Designing a nanobody against a Methanomicrobiales RuvC

The target is crossover junction endodeoxyribonuclease RuvC from Methanomicrobiales.

Target sequence: MIVIGIDPGIARVGYGVIEKQERQIRPLCYGCIETSARDRTTSHRLHEIYTRIQALIAEHSPDEIAVEELFFTKNVTSAIRVAEVRGVILLAADRIWSAAF

Starting nanobody, numbered sequentially along the chain: EVQLVESGGGLVQPGGSLRLSCAASGFTGSFRKYAWFRQAPGKEREGVSGISIILGSTYYADSVKGRFTISSDNAKNTVYLQMNSLRPEDTAVYYCARAKVTPKGVLTPAAMLYWGKGTLVTVSS

Predicted starting complex, target first:
Amino acid sequence: MIVIGIDPGIARVGYGVIEKQERQIRPLCYGCIETSARDRTTSHRLHEIYTRIQALIAEHSPDEIAVEELFFTKNVTSAIRVAEVRGVILLAADRIWSAAF
Amino acid sequence: EVQLVESGGGLVQPGGSLRLSCAASGFTGSFRKYAWFRQAPGKEREGVSGISIILGSTYYADSVKGRFTISSDNAKNTVYLQMNSLRPEDTAVYYCARAKVTPKGVLTPAAMLYWGKGTLVTVSS
């Protein structure tokens, strides 16, 4: 079983790819999608995240994806930003049902 | 430990109705896509209906469109199949399944990662 874990941070989207077999967990790789605002609009950054997540899924053919849950903090602006990124990741991965039977 | 537990099967007359339930527990994955499959004796397991919990999209095999309705109660982690206007050819073991994330464009057994044990539906006069 191949699982991709995703941590949608404010500036970076972290990910890890593991293989689970019975009681063993073996890390396969990890990485980061840089989402700095330095040279891009919010919509361009979200589109890049979408594209990069789709490529990650195509590369590893995971059985499951776990996106870390959003924890609301006192910093509402940061929480809203993370929620936007999380929504894009969920959309990118939910393709199996948008295709015809 | 992950579980899919079907219930609500039974014996019903042609034209009758049944409601199947699938209780899901122990899952940690963020994507919740479920399907109902059925298998009649001596036949291959076939897709009946599917639902994406996040998007709310629903899908039906042509043989059940207009008669069957898939739905969910997210608070209870339960997926339902309302079966109306039942026919003898609907007799089968009905299975709940949870889909893989892998982008495949079809509702087939190969697209499913987890399966329930099934519940028997018999439509007979």
């Amino acid at each position: 079983m191949i699982v991709i874990g995703i941590d949608p941070g404010i500036a970076r989207v972290g990910y890890g790819v593991i293989e689970k077999q019975e009681r063993q967990i073996r890390p396969l790789c990890y990485g980061c999608i840089e989402t700095s605002a330095r040279d891009r609009t919010t919509s361009h950054r979200l589109h890049e995240i979408y594209t990069r997540i789709q490529a990650l899924i195509a590369e590893h053919s995971p059985d499951e994806i776990a996106v870390e849950e959003l924890f609301f903090t006192k910093n509402v602006t940061s929480a809203i930003r993370v929620a936007e990124v999380r929504g894009v990741i969920l959309l990118a991965a939910d393709r199996i049902w948008s295709a015809a039977f | 430990e992950v579980q899919l537990v079907e219930s609500g099967g039974g014996l019903v007359q042609p034209g009758g109705s049944l409601r199947l339930s699938c209780a899901a527990s122990g899952f940690t994955g963020s994507f919740r896509k479920y399907a109902w499959f059925r298998q009649a004796p001596g036949k291959e397991r076939e897709g009946v209906s599917g639902i994406s919990i996040i998007l709310g999209s629903t899908y039906y095999a042509d043989s059940v469109k207009g008669r069957f309705t898939i739905s969910s109660d997210n608070a209870k982690n339960t997926v339902y199949l309302q079966m109306n206007s039942l026919r003898p050819e609907d007799t089968a073991v009905y299975y709940c399944a949870r889909a893989k994330v892998t982008p495949k464009g079809v509702l087939t057994p190969a697209a499913m990662l987890y399966w329930g044990k099934g519940t028997l539906v018999t439509v007979s006069s």

All structures and outcomes here are model predictions, not experimental measurements.

Step 1. The mutation is K to R at position 100 in the binder's CDR3, where the lysine only grazes target D63. In silico, affinity is on par with the starting sequence, which remains the parent. R100 forms a salt bridge with D63, but a charge pair may gain little when both partners must give up water to make it.

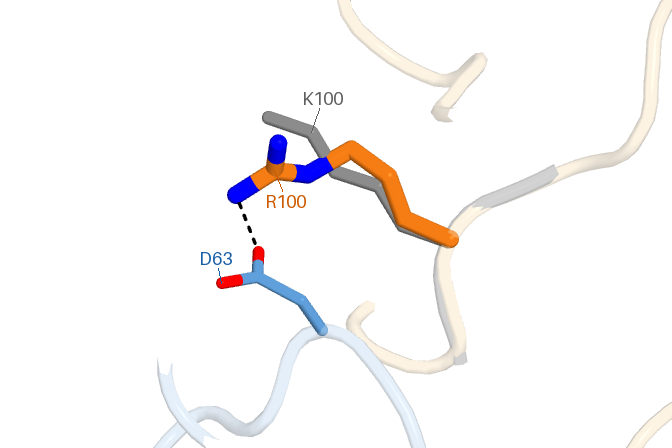
K to R at binder position 100 beside target D63, with the old side chain gray, the new one orange and target residues blue. The close-ups each come from a single predicted structure, whose polar contacts are dashed; the description keeps to bonds found in a majority of the models.

Step 2. Two CDR2 mutations go in together: I to V at position 51 and Y to V at position 59. I51 has no stable target contact, while Y59 rests against target W97 and F101. The pair is expected to leave affinity intact and is not kept. V51 brushes W97, and V59 retains only F101. New contacts elsewhere, including binder V106 with target A100, may offset the lost ring.

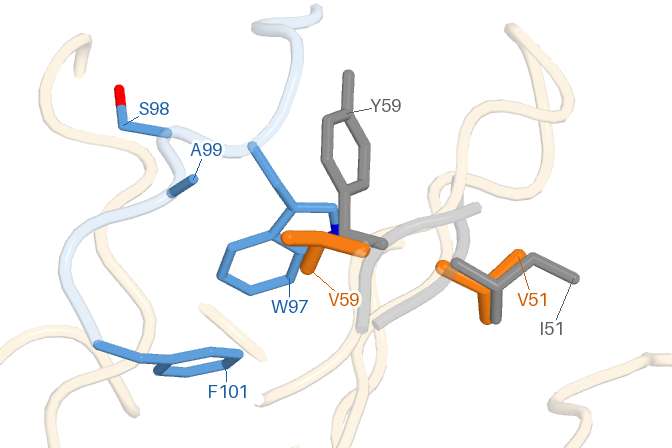
Y to V at binder position 59 and I to V at 51, with target W97, S98, A99 and F101.

Step 3. Next is F to I at position 31 in CDR1, where the ring lies against target A93 and D94. The model rates this as affinity-enhancing, and the variant becomes the parent sequence. I31 keeps both contacts and adds target L90. A branched aliphatic side chain probably fits this helical surface better than a flat ring.

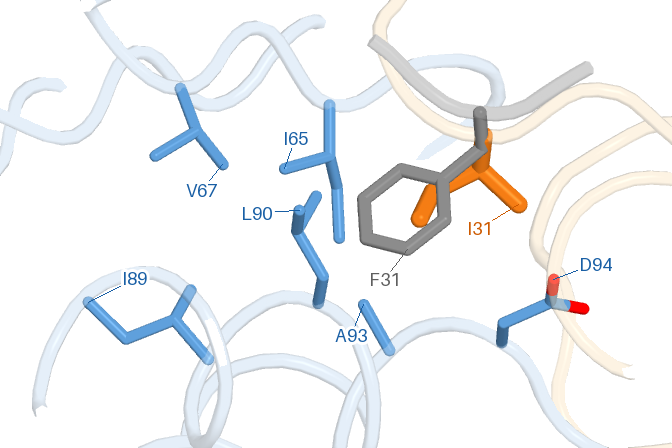
F to I at binder position 31, with target residues including L90, A93 and D94.

Step 4. The mutation is T to S at position 102 in CDR3. In the current parent, the threonine makes only glancing contact with target P62. Computed affinity is about the same, so the parent stays. Serine sits just as lightly on P62, suggesting that threonine's extra methyl group contributes little.

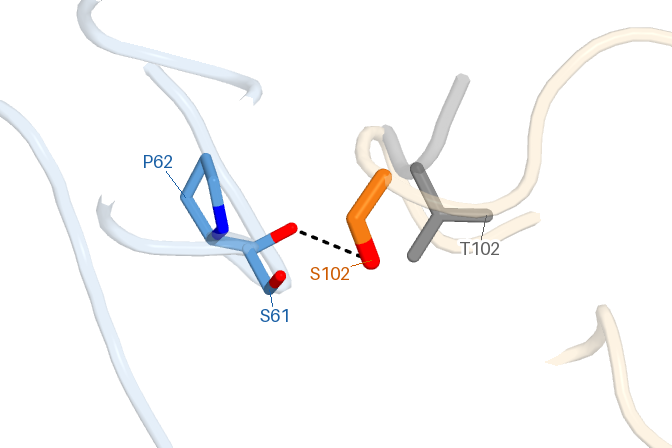
T to S at binder position 102, with target S61 and P62.

Step 5. This step combines L to M at position 55 with R to K at position 98. Binder L55 leans on target D94, and binder R98 hardly reaches target E64. Affinity is predicted to hold steady, and neither mutation is adopted. M55 extends to target L91, and K98 forms a salt bridge with E64. Both swaps preserve the side chain's character, which may explain why they are tolerated together.

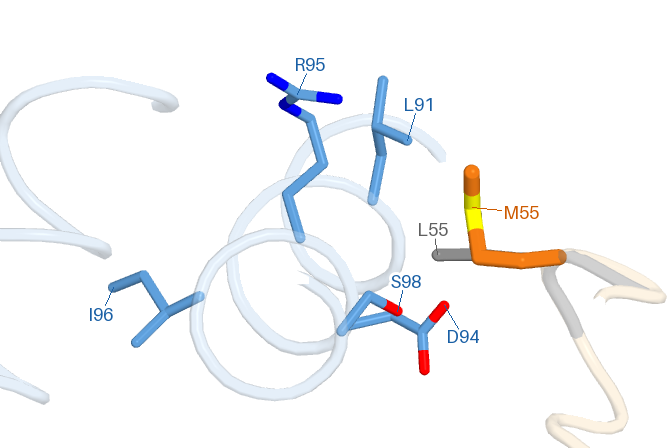
L to M at binder position 55, with target residues including L91, D94 and R95.

Step 6. Y to V at position 59 is now paired with R to G at position 98. The tyrosine contacts target W97 and F101, and the arginine just skims target E64. This is a strongly affinity-reducing change in the model, and it is discarded. The variant cannot be placed reliably on the target, so there are no new contacts to read. Since V59 is tolerated in step 2, albeit in a different background, suspicion falls on G98. Glycine removes the positive charge that lysine preserves and may loosen the base of CDR3.

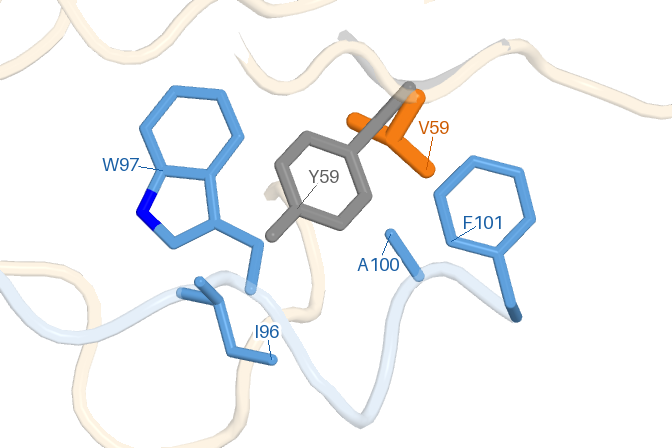
Y to V at binder position 59, overlaid on the earlier design's pose, with target I96, W97, A100 and F101.

Step 7. The mutation is K to E at position 33 in CDR1. The lysine lies against target W97, and in the starting complex it also forms a salt bridge with target D94. Predicted affinity falls sharply, so K33 stays. Again, no trustworthy binding pose emerges. A likely explanation is that glutamate puts a negative charge near D94 while offering the tryptophan ring a shorter, less suitable partner.

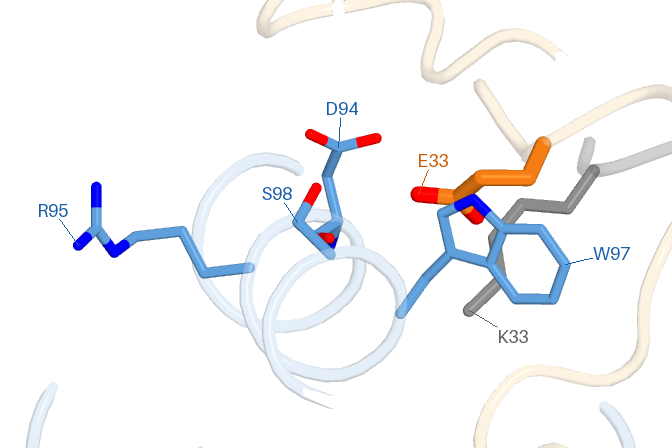
K to E at binder position 33, with target D94, R95, W97 and S98.

Step 8. Here the change is L to I at position 55, where the leucine contacts target D94. It is expected to leave affinity much as it is, and the parent is unchanged. I55 still touches D94 and adds a hydrogen bond to it through its own backbone. Taken with step 5, this suggests that the site accepts several medium-sized hydrophobic side chains.

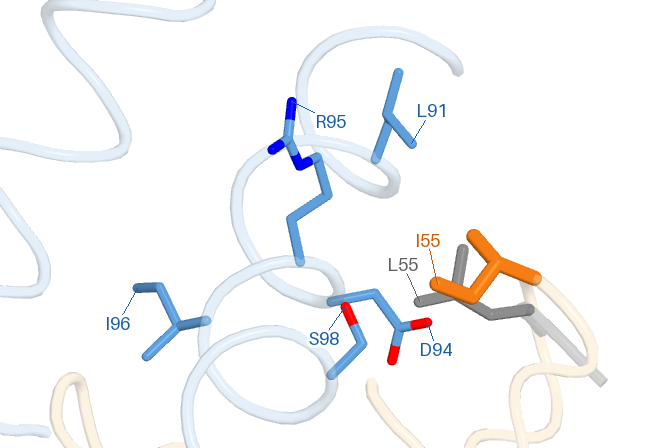
L to I at binder position 55, with target residues including L91, D94 and I96.

Step 9. I to V at position 51 comes with V to P at position 101. I51 lightly touches target W97. Binder V101 sits against target D63, E64 and I65 and shares a backbone hydrogen bond with D63. The pair is modelled as affinity-reducing and is dropped. V51 behaves like the isoleucine. P101 keeps the packing and adds target P62, but the hydrogen bond disappears, and binder L113 loses E64. Proline has no backbone NH to donate, making it the likelier cause, although it is not tested alone.

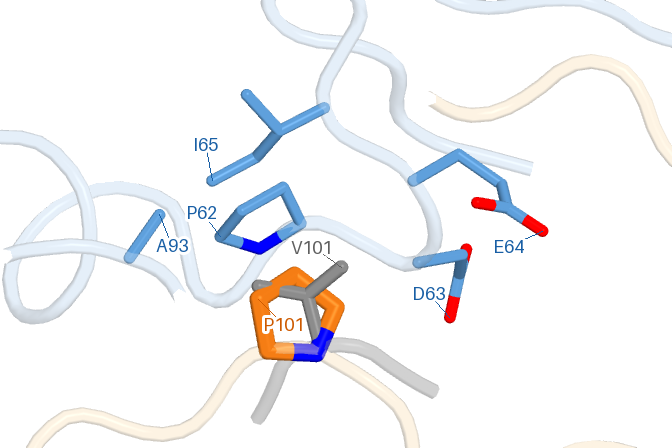
V to P at binder position 101, with target P62, D63, E64, I65 and A93.

Step 10. The mutation is G to A at position 105 in CDR3, where the glycine loosely borders target I96, W97, S98 and A100. In silico, affinity matches the parent's, and the glycine is retained. A105 has no lasting target contact, while binder V106 picks up A100 and binder R98 forms a salt bridge with target E64. The loop seems able to adjust at little cost.

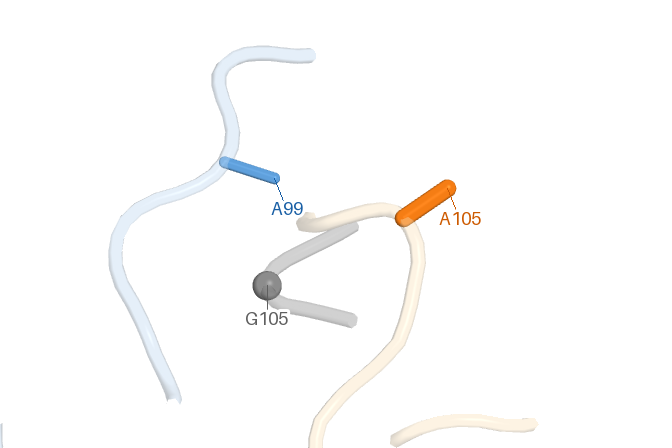
G to A at binder position 105 near target A99, with the old binder overlaid on the new pose.

Step 11. Next is T to W at position 28 in CDR1, where the threonine makes no consistent contact with the target. This is expected to raise affinity, and W28 enters the parent sequence. The indole covers target M1, V3, E64 and A66, probably burying a largely nonpolar strand surface that threonine leaves unused. Binder M112 also gains target W97. The salt bridge from binder R98 to E64 appears too, but it brings no net benefit in step 10, so the new packing is the better explanation.

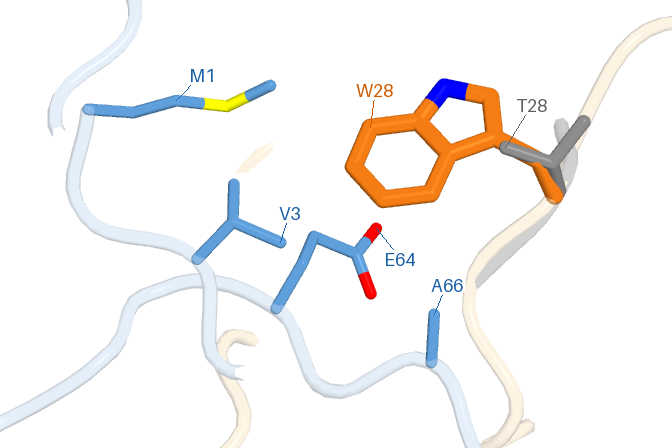
T to W at binder position 28, with target M1, V3, E64 and A66.

Step 12. Y to E at position 34 is combined with L to Y at position 107. Y34 only fringes target W97, whereas L107 presses against it. The model treats the pair as affinity-reducing, so it is set aside. E34 has no regular target contact, and Y107 touches both W97 and target F101. These contacts do not explain the decline. Replacing the aromatic residue at 34 with a charge might disturb the nanobody's own packing, but either mutation could be responsible.

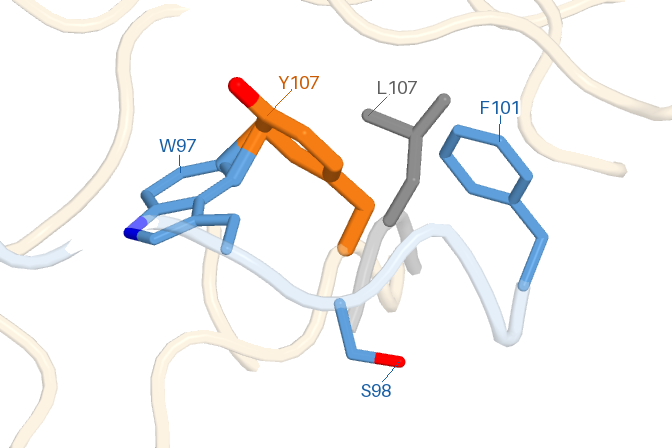
L to Y at binder position 107, with target W97, S98 and F101.

Step 13. The mutation is V to F at position 101, replacing the valine that contacts target D63, E64 and I65 and pairs with the D63 backbone. Computed affinity drops far below the parent's, and the valine stays. The new ring reaches target I57, P62, I65 and A93, and the hydrogen bond survives. However, packing on D63 and E64 is lost, and binder W28 also loses E64. The ring is probably too bulky to fit without shifting its neighbors, so keeping the backbone bond is not enough.

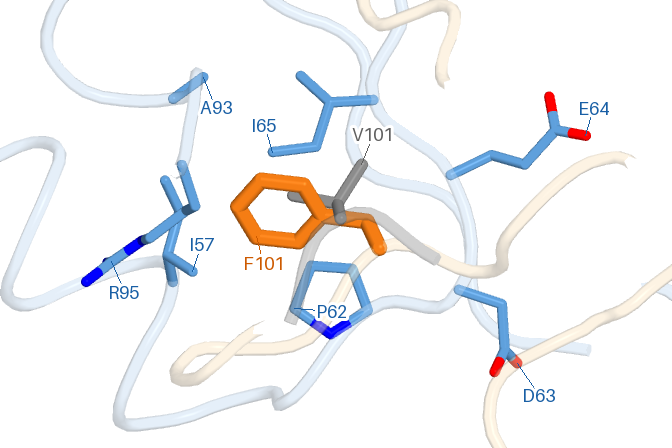
V to F at binder position 101, with target residues including I57, P62, I65 and A93.

Step 14. This step pairs S to N at position 30 with L to V at position 107. S30 hydrogen-bonds to the backbones of target I65 and V67 and nestles against V67, while L107 contacts target W97. The pair is expected to lower affinity and is not carried forward. N30 keeps both hydrogen bonds but loses the V67 packing, and binder W28 again loses target E64. V107 touches W97 and target F101. Asparagine may fit the strand edge less snugly, though the shorter side chain at 107 could also matter.

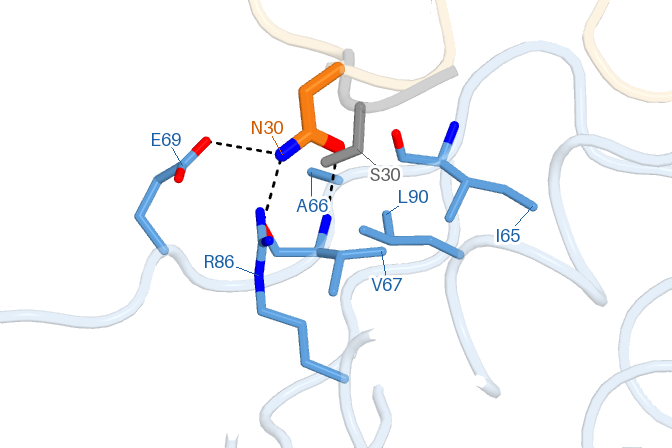
S to N at binder position 30, with target residues including I65, A66 and V67.

Step 15. Two CDR3 mutations are made: T to S at position 102 and K to R at position 104. In this parent, T102 contacts target S61 and P62 and hydrogen-bonds to the P62 backbone, while K104 has no settled partner. The pair is predicted to enhance affinity, and both join the parent sequence. S102 keeps those contacts, now bonding backbone to backbone. R104 hydrogen-bonds to the backbone of target A92 and lies against target R95 despite their like charges, as arginines can when they stack. Serine alone is neutral in step 4, which points toward R104, but the arginine is never tested by itself.

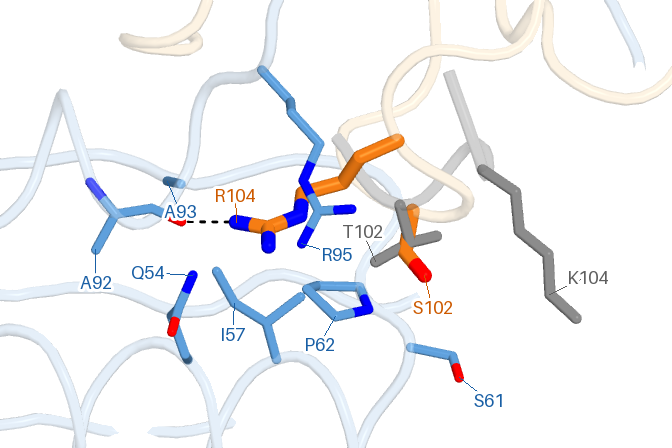
T to S at binder position 102 and K to R at 104, with target residues including S61, P62, A92 and R95.

Step 16. L to I at position 55 is combined with P to A at position 103. L55 now contacts target D94, R95 and I96, and P103 has no persistent target contact. In silico, affinity declines, and the parent stands. I55 trades I96 for target L91 and regains its backbone bond to D94, while A103 grazes target W97. Binder R104 loses its hydrogen bond to target A92, and binder G105 loses its backbone pairing with target S98. Since I55 is neutral in step 8, the proline may be what holds this part of CDR3 in shape.

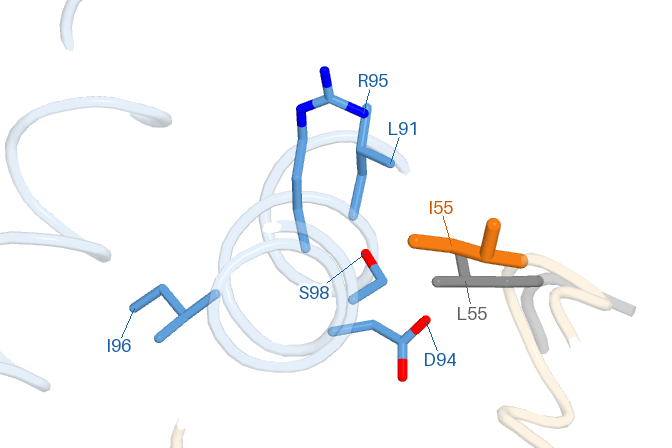
L to I at binder position 55, with target residues including L91, D94, R95 and I96.

The best design is the step 15 sequence, which carries F to I at 31, T to W at 28, T to S at 102 and K to R at 104. Its predicted affinity is far better than the starting nanobody's, with moderate confidence in the modelled interface.

Final sequence: EVQLVESGGGLVQPGGSLRLSCAASGFWGSIRKYAWFRQAPGKEREGVSGISIILGSTYYADSVKGRFTISSDNAKNTVYLQMNSLRPEDTAVYYCARAKVSPRGVLTPAAMLYWGKGTLVTVSS

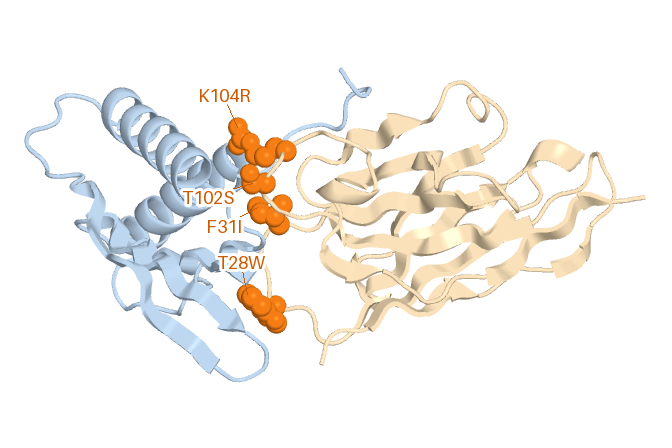
The whole final complex, with the target pale blue, the binder pale orange and side chains that differ from the start shown as orange spheres.

The predictions favor a binder that grips both the target strand around D63 to V67 and the stretch from L90 to W97. On the strand side, they favor a large aromatic at binder position 28 over target M1, V3 and A66, and a compact valine at 101 whose backbone pairs with target D63. A small serine at 30, bonded to the strand's backbone, also appears worth keeping.

On the other side, they favor a branched aliphatic residue at binder position 31 against target L90 and A93, and lysine at 33 beside target D94 and W97. Binder position 55 tolerates medium-sized hydrophobic residues. The best CDR3 combines serine at 102 with an arginine at 104 that reaches the target's A92 backbone.

The clearest things to avoid are glutamate at binder position 33 and a bulky ring at 101. Glycine at 98, proline at 101 and alanine at 103 are also suspect, though only from paired mutations. Extra salt bridges to target D63 or E64 bring no predicted gain in themselves.